Our target was YvoA, an HTH-type transcriptional repressor from Acidithrix, and the binder was a 64-residue helical minibinder.

Target sequence: MDHYFRAGSALINEAGYSYEKIKAYLLSEIEGGRLVTGSKIPSENELARQFGVVRMTVNRAITELVGEGIIYRIKGSGTYVSDGRFDTTLIEIAPISETVSKRGASHSAKVQTVRPFPASKVLARDFNLEEGAPLFTSEILHFSDSRPIQYEVRYVNPQVAPDYLLQDFERITPTEYLIAVAPIQRVEYVITAIVPTLHIANVLELVPHEPVLMLRRRTFAFGKVASLAELHHPSSRFEFSGVI

Starting binder: MSEIEKVLKEFEEKIKSGLPPKFKRYLEVLKDNTEEYGYDPKFVRTVMSIIYADLEKEERRRRR

Structure prediction before any mutation:
Amino acid sequence: MDHYFRAGSALINEAGYSYEKIKAYLLSEIEGGRLVTGSKIPSENELARQFGVVRMTVNRAITELVGEGIIYRIKGSGTYVSDGRFDTTLIEIAPISETVSKRGASHSAKVQTVRPFPASKVLARDFNLEEGAPLFTSEILHFSDSRPIQYEVRYVNPQVAPDYLLQDFERITPTEYLIAVAPIQRVEYVITAIVPTLHIANVLELVPHEPVLMLRRRTFAFGKVASLAELHHPSSRFEFSGVI
Amino acid sequence: MSEIEKVLKEFEEKIKSGLPPKFKRYLEVLKDNTEEYGYDPKFVRTVMSIIYADLEKEERRRRR
Repeated sequence: MDHYFRAGSALINEAGYSYEKIKAYLLSEIEGGRLVTGSKIPSENELARQFGVVRMTVNRAITELVGEGIIYRIKGSGTYVSDGRFDTTLIEIAPISETVSKRGASHSAKVQTVRPFPASKVLARDFNLEEGAPLFTSEILHFSDSRPIQYEVRYVNPQVAPDYLLQDFERITPTEYLIAVAPIQRVEYVITAIVPTLHIANVLELVPHEPVLMLRRRTFAFGKVASLAELHHPSSRFEFSGVI
Repeated sequence: MSEIEKVLKEFEEKIKSGLPPKFKRYLEVLKDNTEEYGYDPKFVRTVMSIIYADLEKEERRRRR
């Protein structure tokens, strides 16, 4: 008799906690340099023995890390550490200063705040940290020829960018800084149209009832979430575009 | 002396002639932000511990 059929939800709950430990172990080995780019990671059988779990639990952890682009499979050979390149990015990650310059305009920025921030329950989950763990947050208004074009709310993992609070973000954008200090391994993003808060409407100088194009972007580096940005754009003056 | 001031003084005492001046800038930033946002001492200590650990790593790299 196969026990998996009888205790599916119990096995799922148990596997959930166990597979997270396996993911954390592999990420730690990669960050610590013991598993370098292109090296082979331990087999699923070896990991199952090491963690005292069934192979399916290990397979879940590996499959998730593959989906995150941190490792990759070669059929018939094994699983290897990725070089950190993106496979499916639809939008080029470019600092807003570069976007403005390509339009032939002059970029400027006004920093409203840069400070430590205790992670809320939701942010802690987004960063895979505990509630109350330190993040760094910044709120920056970006201009194109003195017109507001982006309101940036960003959260940053201090372990990835410990000097974030000391940067002059009127001279360098957070995106430019983060690219320089943390090689990007993976990006997740969603673009939505939202009804702005009164604050966002005021700082972006929106016309009445103008929706905001909000880009929510989660960036991974060193095997962890490095940054979560909420980038708000006036829909009448900003569009996302690309050539395929 | 408030608990926040005690935490900040603890890390100020770790400033030696060999530590970069940016550690002092961080102490000033945290003091100002704590006054404005009311952070508790445990949170401030955790932030400063991360910064201090990073500074020690950079010091070791420069000596190689």

The site on the target was rich in proline. It took in strand residues T113 to P118, G132 to P134 and F136, loop residues P158, Q159, P162 and D163, and helical L165 and L166. The binder faced it with its second and third helices and the loop between them.

All structures and binding outcomes here were computed, not measured. Every change was made to the binder, and each variant was built on and compared with the best design so far, the template.

## Variant 1: Y39H

For Y39H, predicted binding was far weaker than the template's. In the binder's loop, Y39 had hydrogen-bonded to the target's R115 and the backbone of P116, while resting against that proline. Histidine only grazed them, probably because it was too short to replace tyrosine's hydroxyl.

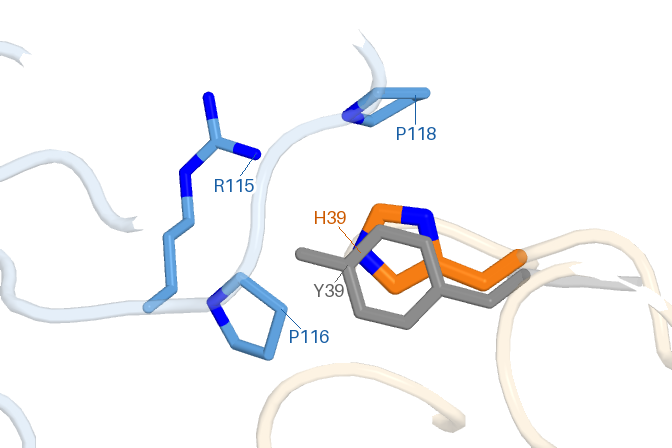
Y39H near target R115, P116 and P118, with the old side chain gray, the new one orange and target residues blue. Only one of the repeated predictions is pictured each time, with dashes for its possible hydrogen bonds; the text counts only contacts that most of the models share.

## Variant 2: N33F and F43Y

Together, N33F and F43Y greatly weakened the modelled interaction. N33, in helix 2, had touched the target's P116, while F43, in helix 3, had nestled among P116, F117, P118 and P134. A hydroxyl might suit that nonpolar patch poorly, but the variant could not be placed reliably, and neither change could be singled out.

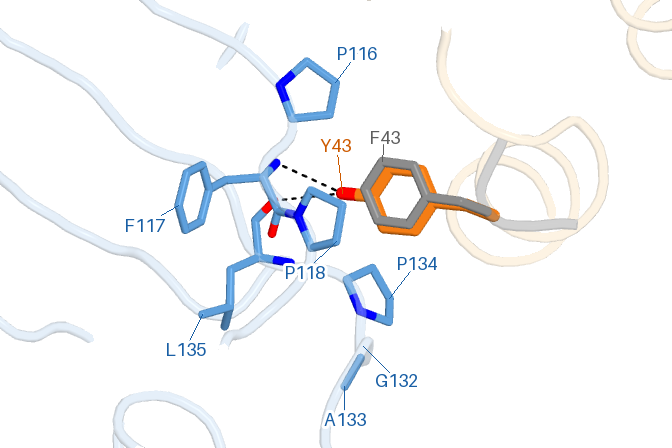
F43Y among target P116, F117, P118 and P134.

## Variant 3: N33Y and F43L

With N33Y and F43L, binding was likely to be much poorer. Again, no dependable arrangement emerged. Leucine lacked the flat face that F43 had offered the target's prolines, though the larger residue at 33 could also have been responsible.

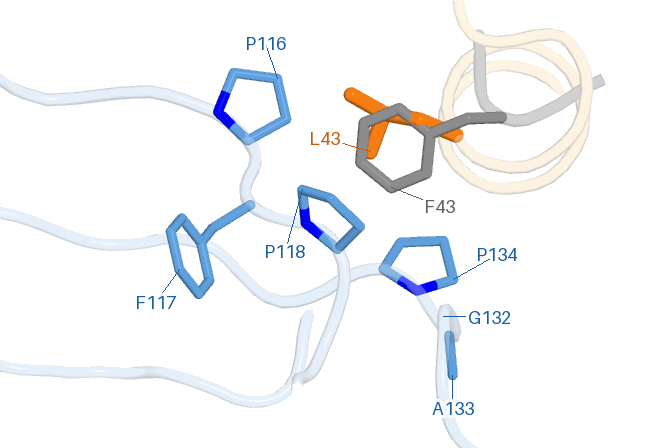
F43L overlaid on the earlier design's pose, near target P116, P118 and P134.

## Variant 4: Y37E, Y39R, F43Y and D54Q

The predicted affinity of the Y37E, Y39R, F43Y and D54Q variant sank far below the template's. Its position on the target was uncertain. Both tyrosines that had met the target's R115 were gone, and arginine at 39 may have repelled it. Any benefit from removing D54's negative charge near target D163 was hidden.

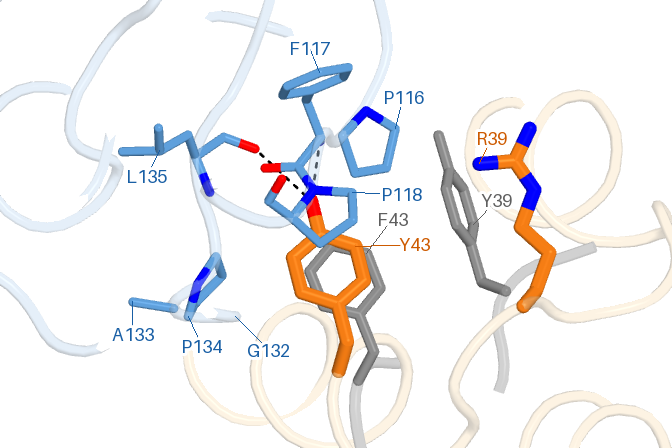
F43Y and Y39R near target P116, F117, P118 and P134.

## Variant 5: R25H, Y26W, F43Y and I51L

The forecast for R25H, Y26W, F43Y and I51L was a steep drop in binding. In helix 2, R25 and Y26 had hydrogen-bonded to the target backbone at L166 and P162, respectively, and I51 had touched P162 from helix 3. Without a trustworthy pose, we could not apportion the loss.

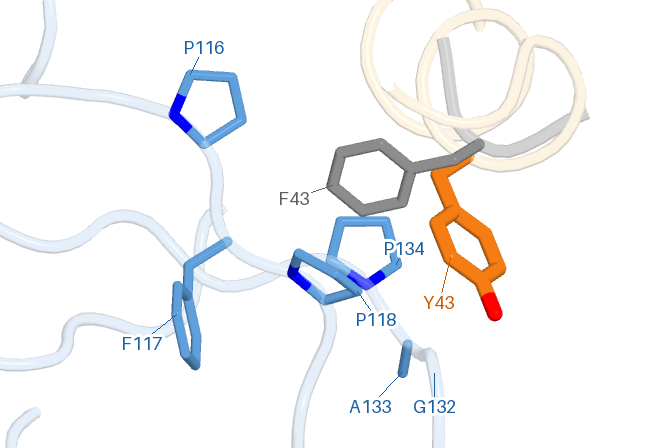
F43Y overlaid on the earlier design's pose, beside target P116, F117, P118 and P134.

## Variant 6: K22I

For K22I, we expected much weaker binding than the template's. K22, in helix 2, had lain against the target's D163 and L166 and formed a salt bridge with the aspartate. Isoleucine could not pair with that charge, and this change alone left the pose unresolved, suggesting that the lysine helped anchor the binder.

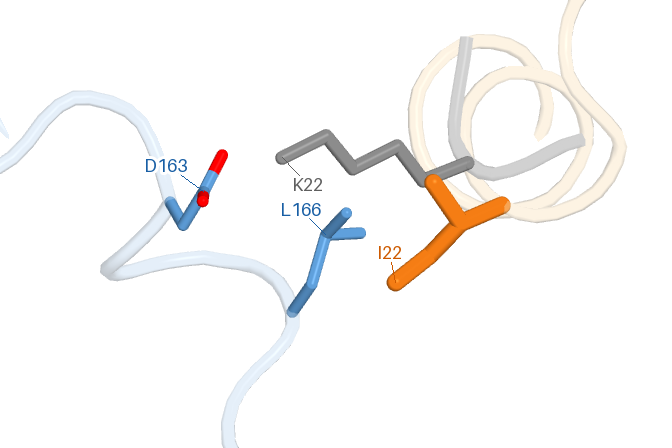
K22I overlaid on the earlier design's pose, near target D163 and L166.

## Variant 7: Y26L and Y37T

Combining Y26L with Y37T sharply weakened the predicted interaction. Leucine gave up Y26's hydrogen bond and only brushed the target's L165 and L166. Threonine still touched R115, but the binder's Y39 lost its hydrogen bond to that arginine, and N33 left P116. The smaller side chains seemed to have loosened both ends of the interface.

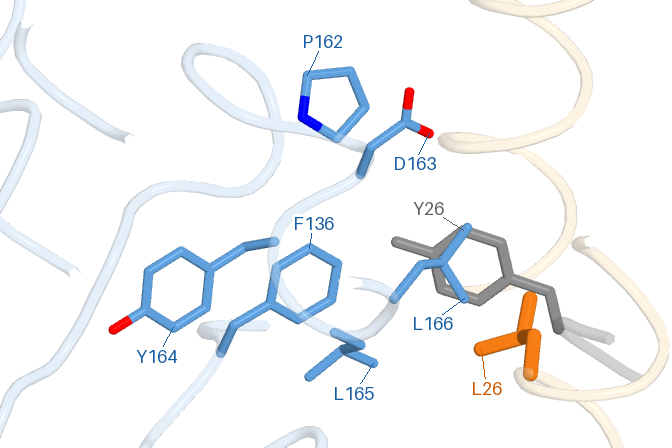
Y26L beside target P162, D163, L165 and L166.

## Variant 8: R25F, Y26V, N33F and I51M

With R25F, Y26V, N33F and I51M, modelled binding was far poorer. F33 reached the target's R115, M51 reached F136 and L166, and V26 kept contact with L166. But F25 made only glancing contact, the backbone hydrogen bonds from 25 and 26 disappeared, and so did K22's salt bridge. The new nonpolar contacts apparently could not compensate.

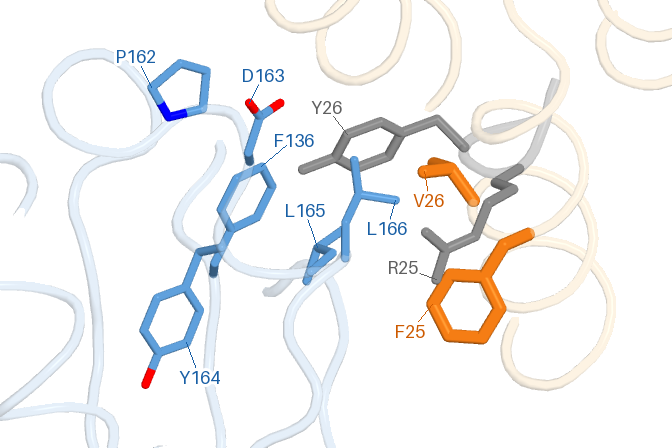
Y26V and R25F near target P162, D163, L165 and L166.

## Variant 9: V29A

With V29A, predicted affinity fell below the template's. V29, in helix 2, had only skimmed the target's L165 and L166, and alanine made no lasting contact. Binder R25 and N33 also lost their packing against L166 and P116, so valine's bulk may have helped seat the helix.

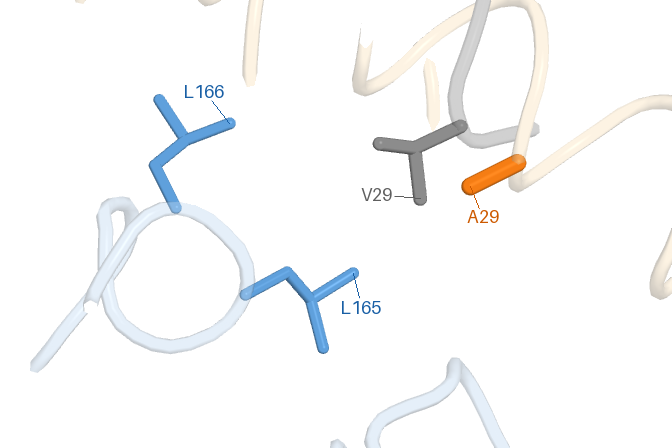
V29A opposite target L165 and L166.

## Variant 10: L30M

The forecast for L30M was an increase in binding. Both side chains, in helix 2, lay against the target's P116, so the contacts did not explain the gain. Flexible methionine may have fitted the proline ring better. M30 was carried into the template.

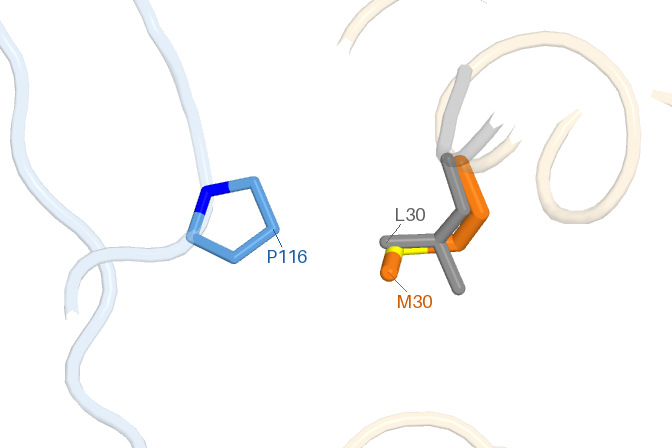
L30M beside target P116.

## Variant 11: I51Y and D54H

For I51Y with D54H, we expected stronger binding than the template's. In this template, I51 had no persistent contact, and D54 sat against the target's P162, close to the like charge of D163. Now Y51 lay against P162 and D163, H54 stayed on P162, and both hydrogen-bonded to D163.

Replacing repulsion with hydrogen-bond donors plausibly helped, even though binder Y26 lost its bond to the P162 backbone. Both changes were kept, their separate contributions unknown.

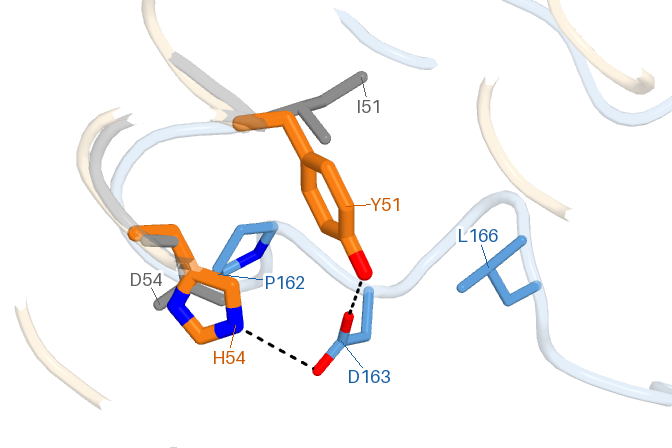
D54H and I51Y near target P162, D163 and L166.

## Variant 12: Y26W, Y39I, T46K and E58L

The set Y26W, Y39I, T46K and E58L greatly weakened the computed interaction. No convincing pose remained. Isoleucine could not make Y39's hydrogen bonds, a likely cost given Y39H. But the variant also enlarged the ring beside target L165 and L166, put a charge by P134 and removed an acid near D163, so the cause stayed open.

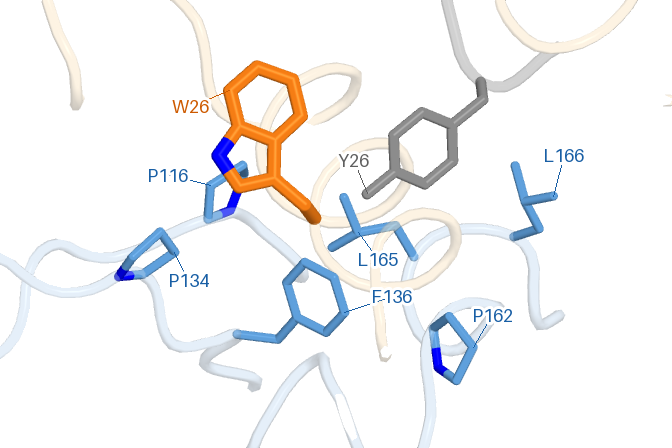
Y26W overlaid on the earlier design's pose, near target P162, L165 and L166.

## Variant 13: D32E, N33L, T34S and T46A

With D32E, N33L, T34S and T46A, binding was predicted to be better. Binder positions 32 and 34 had no stable target contact before or after. L33 kept the contact with R115 but not P116, A46 still touched P134, and binder V47 newly reached P116. Meanwhile V29 lost contact with L165, and H54 its hydrogen bond to D163.

Less polar side chains at 33 and 46 may have suited the arginine's hydrocarbon stem and the proline ring, though no change was isolated. All four entered the template.

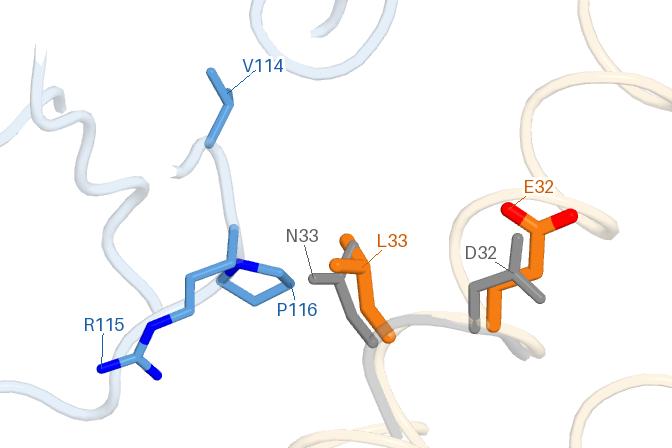
N33L and D32E near target V114, R115 and P116.

## Variant 14: Y26M and V29I

The modelled affinity of the Y26M and V29I variant stayed about level with the template's. Methionine preserved tyrosine's contacts with the target's L165 and L166, and isoleucine settled against L165, while binder K22 lost its packing against D163. In this pairing, position 26 apparently needed no aromatic ring. The template was retained.

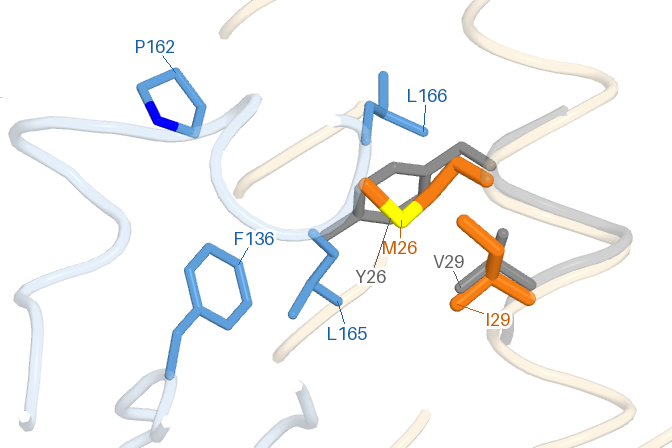
Y26M and V29I near target F136, P162, L165 and L166.

## Variant 15: A46M

The forecast for A46M was essentially no change in binding. Methionine touched the target's P134, as alanine had, and its extra length found no new partner. Alanine stayed.

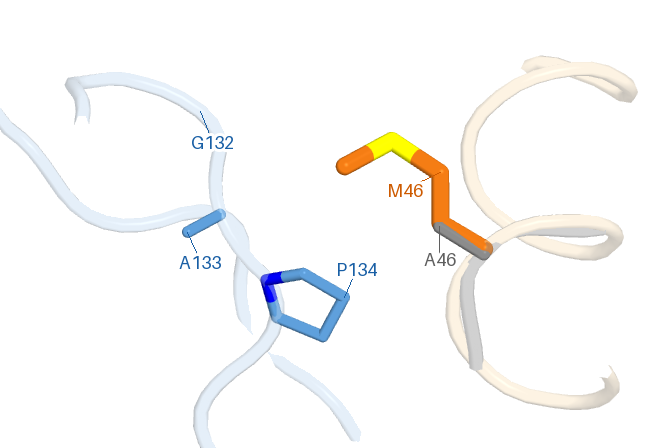
A46M beside target G132, A133 and P134.

## Variant 16: Y26V, Y39D, A46W and I50L

For Y26V, Y39D, A46W and I50L, we expected far weaker binding than the template's. The binder could not be positioned with any certainty. Losing Y39 was again a suspect, but so were shortening residue 26, crowding target P134 with tryptophan, and reshaping I50, which had spanned P134 and P158.

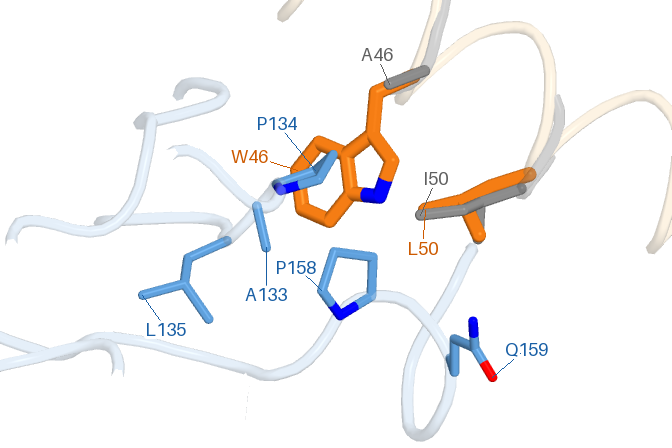
A46W and I50L overlaid on the earlier design's pose, near target P134 and P158.

## The design and its target

The best design was variant 13, carrying L30M, D32E, N33L, T34S, T46A, I51Y and D54H. Its modelled interface was confident, and its predicted binding was far stronger than the starting binder's.

Final binder: MSEIEKVLKEFEEKIKSGLPPKFKRYLEVMKELSEEYGYDPKFVRAVMSIYYAHLEKEERRRRR

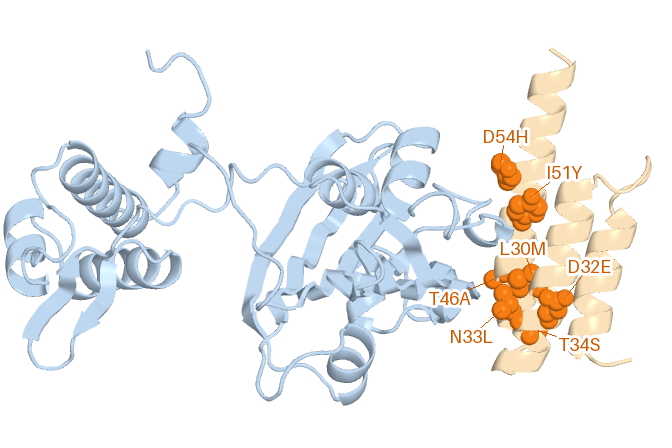
The final complex, with the target pale blue, the binder pale orange and side chains that differ from the start as orange spheres.

So what did this target want? The predictions most clearly favored two polar anchors on the binder: tyrosine at 39, bonding to R115 and the P116 backbone, and lysine at 22, pairing with D163. Single replacements at either were very costly.

Between them, the predictions favored nonpolar cover for the target's prolines and leucines: methionine at 30, with V47, against P116; I50 across P134 and P158; and tyrosine or methionine at 26 against L165 and L166, with more bulk than alanine at 29. F43 looked worth keeping, although it was never changed alone. Position 46 accepted either alanine or methionine.

At the edges, the best model placed L33 and Y37 against R115, with Y37 also hydrogen-bonding to T113, and R25 against L166. Near P162 and D163, the predictions favored Y51 and H54 as a pair. They argued against giving up the anchors, shrinking residue 29 or, more tentatively, leaving an acid at 54 beside the target's aspartate.